# Fitting a minibinder to a bacterial chemoreceptor zinc-binding protein

A protein surface that mixes oily side chains with charged ones sets two tasks at once. A binder has to shield the hydrophobic groups from water, while offering a partner to any polar group it covers. That is the problem on this largely helical face of a bacterial chemoreceptor zinc-binding domain-containing protein.

The target sequence, which may be one domain of the protein: MLHSEEIKNTIGAHGIWKQRLRRAIESGNGDFTVDKIKVDHQCDFGKWLHSLSSDEKNSPHWHNIQQLHAKFHIEAARLFELATQGKQQEALDAMLIGGDFARLSGQLTMAMVKWKSTIT

The 92-residue starting minibinder: DEEFSEEEEEEFEKLLERLRKYEPGSRYKILEAVKDDDGEKVQLLAQIVVDGLNDPYFIDDFFKLLKKASKKQRKKLKKVFKDFLEEEEKEQ

Backbone model:
């Protein structure tokens, strides 16, 4: 059963994951690789999203969020790849408002808020 | 088009400091207050307040975007932040 507390906690996990990525890009270190970042079901948000029941996955909200989350991870991987190529400042600048990373993150979080509003 | 003064910047800094006292789960009410707003800029600023308040990198980004916002947009955000704070402080 989908609970609003799960959605709230999952949005928090998304924020923590973004901070970890920024630090990894900035330092060139961490437990990230381009291939691991591309796999959207390996982060806590993705694990939660894919752990839901078949009934919950039939929701248009789930499908929209799944697509946004996958696109977000593709963009995150692109930024991390820039950092591995020695273009750390370009990657950091691309995380700022106005870039696709920030846009996809905002769309994902707003979609989660909208889904939360339909529960109970 | 509208001036963004050091006084207004300080006002926002104080509001953000008060907002930091509440967990992200509570701050999502701010996103609901602006979800029907016509301006993407207001929604992006609210997004940073929800999950970026504890990262100076994103707070710097917040003020850069806020300086580009219209006076109407900044007034909207101040009202949304103040309303959230008043409601949460009453529930204390």
């Amino acid at each position: 059963m989908l609970h609003s507390e799960e959605i709230k906690n999952t949005i928090g996990a998304h924020g923590i994951w973004k901070q970890r990525l920024r630090r990894a890009i900035e330092s060139g270190n961490g437990d990230f690789t381009v291939d691991k970042i591309k796999v959207d079901h390996q982060c806590d948000f993705g694990k939660w999203l894919h752990s839901l029941s078949s009934d919950e996955k039939n929701s248009p909200h789930w499908h929209n969020i799944q697509q946004l989350h996958a696109k977000f991870h593709i963009e995150a991987a692109r930024l991390f790849e820039l950092a591995t190529q020695g273009k750390q400042q370009e990657a950091l600048d691309a995380m700022l408002i106005g870039g696709d990373f920030a846009r996809l993150s905002g769309q994902l979080t707003m979609a989660m808020v909208k889904w939360k509003s339909t529960i109970t | 088009d509208e001036e963004f003064s050091e006084e207004e910047e300080e006002e926002f800094e104080k509001l953000l400091e008060r907002l930091r006292k509440y967990e992200p789960g509570s701050r999502y009410k701010i996103l609901e207050a602006v979800k029907d707003d016509d301006g993407e800029k207001v929604q992006l600023l609210a997004q940073i307040v929800v999950d970026g308040l504890n990262d100076p990198y994103f707070i710097d980004d917040f003020f850069k975007l806020l300086k580009k916002a219209s006076k109407k947009q900044r007034k909207k955000l101040k009202k949304v932040f103040k309303d959230f704070l008043e409601e949460e402080e009453k529930e204390q």

All structures and binding effects here are computed estimates, and it would take experiments to confirm them. Each round makes a mutation in the running best. That is initially the starting design, which has no reliably modelled position on the target.

## Round 1: Q47K

What does a positive charge do at position 47, in the binder's third helix? Q47K is predicted to bind more weakly than the start. Neither version settles convincingly on the target, so the comparison is tentative and no contact explains it. Q47 stays.

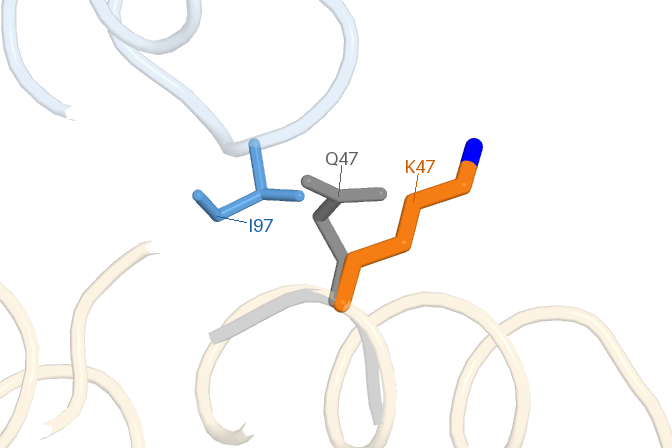
Q47K near target I97, with the old binder laid onto the new pose, the old side chain in gray, the new one in orange and target residues in blue. Only one of the repeated predictions is pictured each time, with dashes for its possible hydrogen bonds; the discussion ignores those that don't recur across predictions.

## Round 2: I48V

Does trimming a carbon from the next residue matter? I48V is predicted to bind about as tightly as the start. Valine keeps isoleucine's branched, hydrophobic character, and the binder's placement remains uncertain. The mutation is not kept.

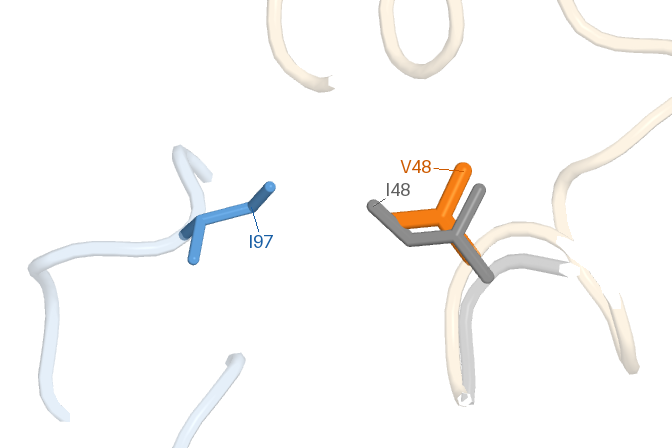
I48V, shown with target I97.

## Round 3: D61L

What if an acid in the binder's fourth helix becomes hydrophobic? With D61L, the design is predicted to bind more weakly. There is still no trustworthy arrangement of the two proteins to explain why, and D61 remains.

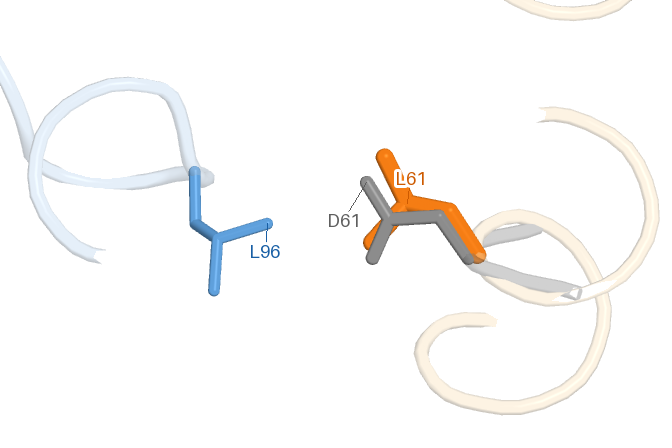
D61L near target L96, with the old binder laid onto the new pose.

## Round 4: Y57I

How does a branched side chain compare with an aromatic one in that same helix? Y57I is predicted to bind more weakly and is set aside. It gives up both a ring and a hydroxyl, but with neither design docked reliably, the loss cannot be traced to either group.

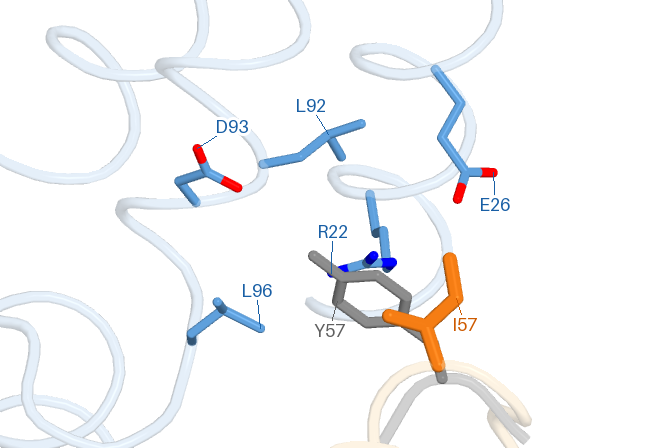
Y57I, shown with target R22, E26, L92, D93 and L96.

## Round 5: Q43L

What comes of trading an amide for a hydrocarbon in the third helix? The Q43L variant is predicted to bind more weakly. Its position on the target is also unresolved, which leaves the cause open. The starting design is still the running best.

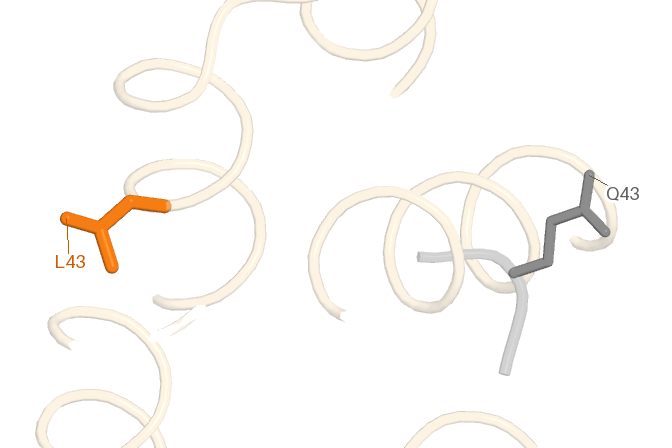
Q43L, with the old binder laid onto the new pose and no target residue close enough to draw.

## Round 6: L44Y

What does an aromatic ring do one position along? L44Y is predicted to bind far more tightly and becomes the running best.

The binder now takes up a well-defined position. Y44 lies against target L96, I97 and A102, and forms a hydrogen bond with the backbone of I97. Target L96 and I97 sit in a loop, where backbone groups can be free to accept a partner. Tyrosine probably suits this spot because it combines a broad hydrophobic face with a polar tip, which leucine lacks.

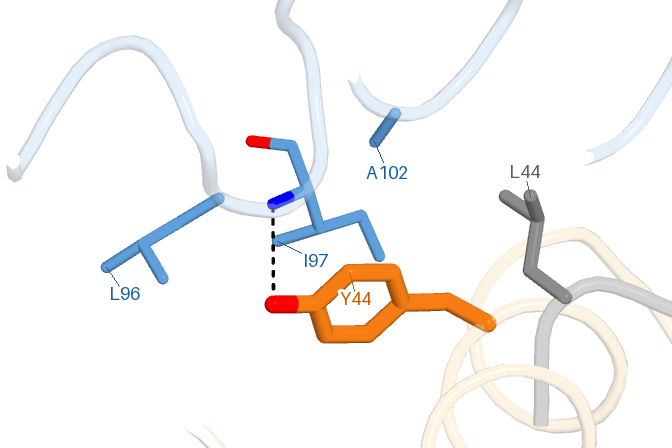
L44Y, shown with target L96, I97 and A102.

## Round 7: Y44Q

How does glutamine compare at the same position? Y44Q is predicted to bind far more weakly, and the model can no longer place the binder with confidence. Glutamine can form hydrogen bonds but has no ring. Taken with the original leucine, this suggests that neither polarity nor hydrophobicity alone matches what tyrosine supplies. Y44 stays.

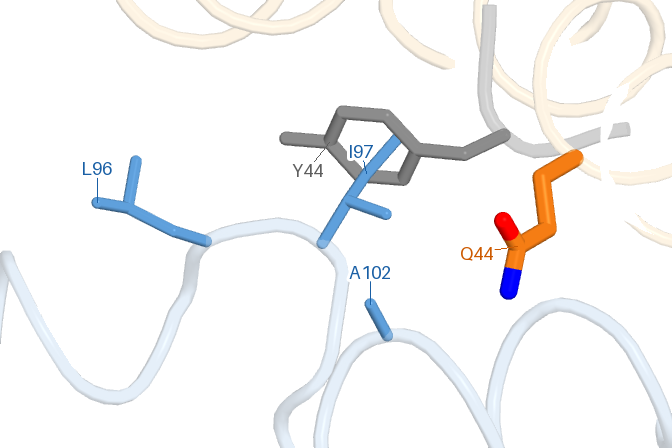
Y44Q, shown with target L96, I97 and A102.

## Round 8: L65V

What happens when a leucine in the fourth helix is shortened? L65V is predicted to bind much more tightly, so it joins Y44 in the running best.

Both leucine and valine touch target I97, and the differences appear elsewhere. Binder Y28 gains contact with target I7, binder L31 with target V113, and binder Q47 with target G106, while binder Y57 loses a hydrogen bond to the side chain of target D93. The smaller residue may let the whole binder seat itself more closely against the target's helices.

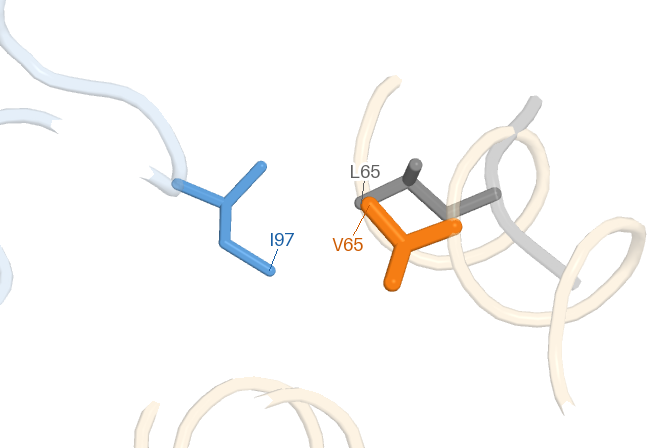
L65V, shown with target I97.

## Round 9: Y57F

What is the hydroxyl of binder Y57 worth? Y57F leaves the design predicted to bind about as tightly as before, and is not kept.

Phenylalanine preserves the packing against target R22, L92 and L96. It loses tyrosine's hydrogen bonds to the backbone of target L92 and D93, and the backbone of binder N54 loses its bond to target Q19. The ring therefore seems to matter more than the hydroxyl, a reading that also fits the tentative Y57I result.

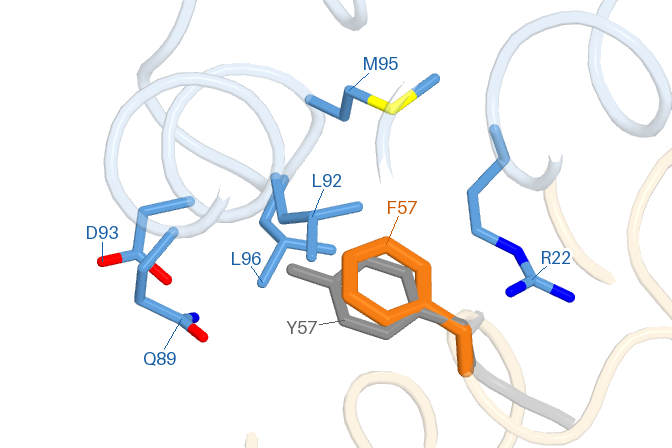
Y57F, shown with target R22, Q89, L92, D93, M95 and L96.

## Round 10: R27H

What does histidine do in place of arginine in the second helix? The R27H design is predicted to bind more tightly and takes over as the running best.

Neither residue makes a lasting contact with the target, although binder D51 gains a hydrogen bond to target S105. Removing a long, positive side chain could alter the binder's charge balance or helix placement, but the local contacts do not explain the gain.

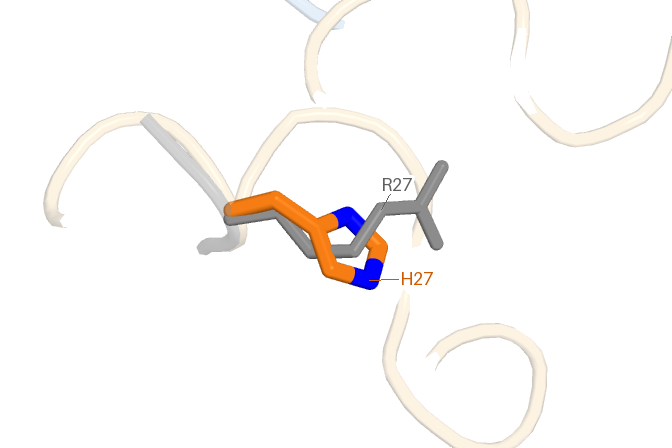
R27H, with no target residue close enough to draw.

## Round 11: E23D

Does the length of an acid matter in the loop before that helix? E23D is predicted to bind far more weakly, so E23 stays.

Glutamate forms a salt bridge with target K8, whereas aspartate, one carbon shorter, only grazes it. Binder S26, Y28 and L31 also lose their packing against target K8, I7 and T109, respectively. New contacts, including binder Y28 with target K116 and binder D51 with target G15 and Q19, apparently do not compensate. The charge is unchanged, so reach is the likely issue.

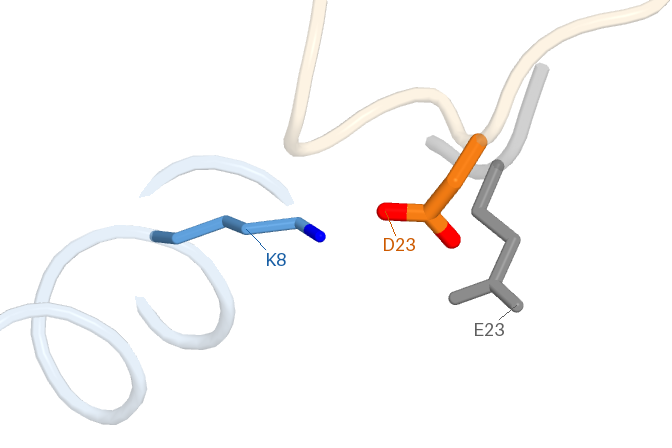
E23D, shown with target K8.

## Round 12: V50T

What if a valine in the third helix gives way to a polar residue of similar shape? V50T is predicted to bind neither more tightly nor more weakly to any clear degree. Both side chains just brush target I11, so there is probably little hydrophobic contact to lose. Binder E40 slips away from target I97 without evident cost. The running best keeps V50.

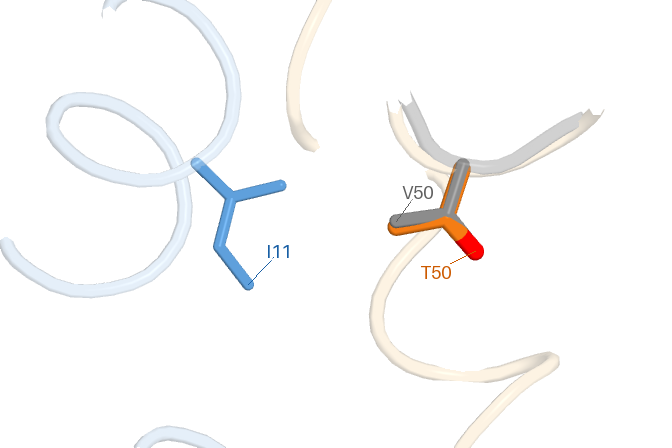
V50T, shown with target I11.

## Round 13: Y44Q

How does Y44Q fare with V65 and H27 in place? It is predicted to bind more weakly, though the drop is smaller than in round 7.

This time the binder stays docked. Q44 still touches target I97, but loses the backbone hydrogen bond and the packing against target L96 and A102. Binder D61 picks up packing and a hydrogen bond at I97, and binder Q47 reaches target T109, while binder S26 and Y28 lose contacts. The improved design seems to cushion the loss of the ring, and Y44 is again retained.

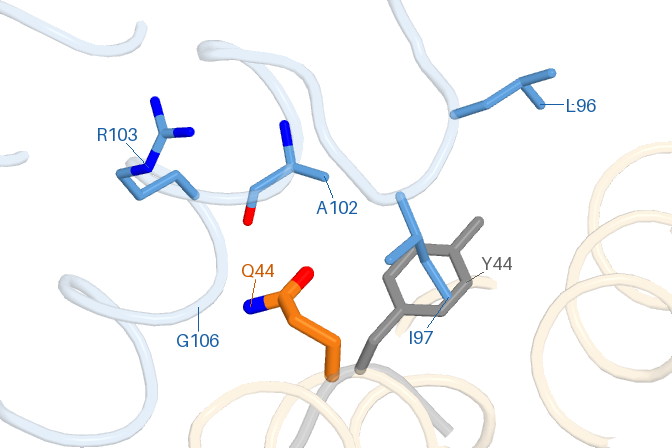
Y44Q, shown with target L96, I97, A102, R103 and G106.

## Round 14: Y28F

What does removing the hydroxyl do to this second-helix tyrosine? With Y28F, the binder is predicted to bind about equally tightly. Both rings rest against target I7, K8, V113 and K116, and phenylalanine exchanges a contact with target I11 for one with S4. The ring appears to do the work, covering hydrophobic residues and the carbon stems of lysines. Y28 remains.

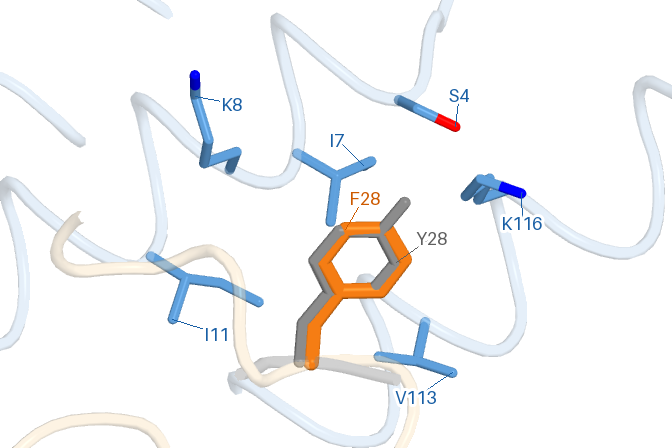
Y28F, shown with target S4, I7, K8, I11, V113 and K116.

## Round 15: D55L

What happens when the acid in the loop between the third and fourth helices becomes leucine? D55L is predicted to bind much more weakly and is dropped.

Aspartate lies against target Q19 and forms a salt bridge with target R22. Leucine touches Q19 and target R23 but cannot pair with a charge. The distant salt bridge from binder E23 to target K8 also breaks, and binder S26 and Y28 lose packing. Despite new contacts from binder K41 and D51, losing this charge pair seems to unsettle the wider interface.

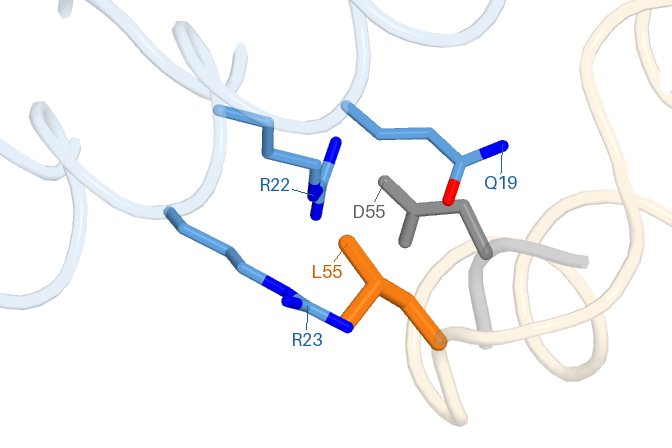
D55L, shown with target Q19, R22 and R23.

## Round 16: L31Q

How does an amide fare in place of a leucine in the second helix? L31Q is predicted to bind far more weakly. Leucine nestles against target T109, M110 and V113, whereas the glutamine variant has no dependable placement at all. A polar amide probably pays too much for leaving water to enter this mostly hydrophobic patch. L31 stays.

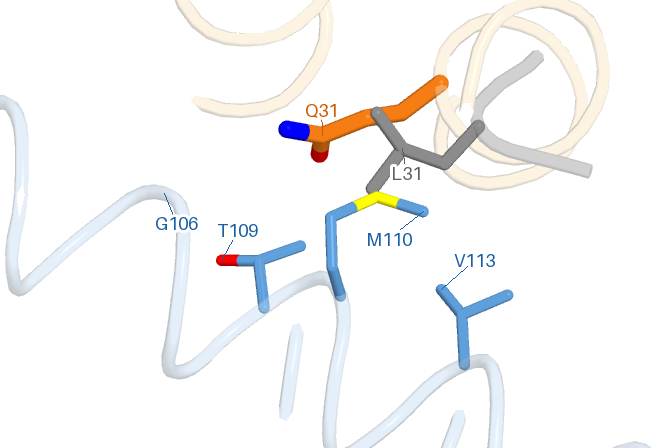
L31Q, shown with target G106, T109, M110 and V113.

## What this target wants from a binder

The best design overall is R27H/L44Y/L65V. It is predicted to bind far more tightly than the start, with a confidently modelled interface.

Its sequence: DEEFSEEEEEEFEKLLERLRKYEPGSHYKILEAVKDDDGEKVQYLAQIVVDGLNDPYFIDDFFKVLKKASKKQRKKLKKVFKDFLEEEEKEQ

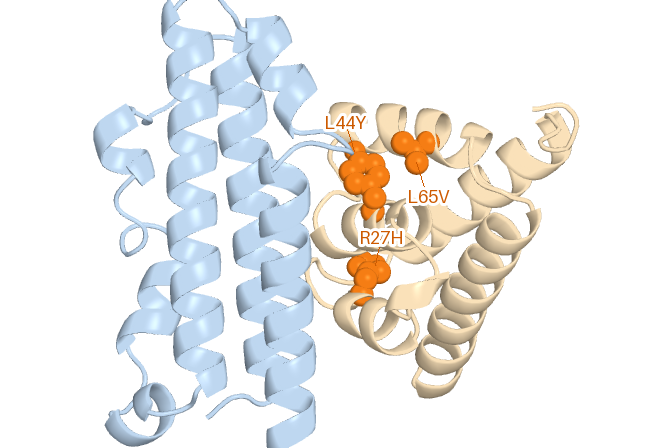
The whole final complex, with the target in pale blue, the binder in pale orange and side chains that differ from the start as orange spheres.

The predictions favor a binder that covers two hydrophobic regions. At the target's L96–I97 loop, they favor tyrosine at binder position 44, offering both packing and a backbone hydrogen bond, with compact valine at 65 and an aromatic ring at 57. Binder F58 also packs here, though it goes untested. Across the target's I7, M110 and V113, they favor leucine at binder position 31 and accept either tyrosine or phenylalanine at 28.

Around these regions, the predictions favor acids that reach the target's positive charges: glutamate at binder position 23 for K8, and aspartate at 55 for R22. Binder D51 pairs with target K18, and binder Q47 hydrogen-bonds to target S105 and the A102 backbone, although their individual contributions are not established. Histidine is preferred to arginine at binder position 27, for reasons that remain unclear.

The hydroxyls at binder positions 28 and 57 each appear dispensable, and position 50 tolerates threonine. What the predictions advise against is putting glutamine at 31 or 44, shortening the acid at 23, or replacing the acid at 55 with a hydrophobic side chain.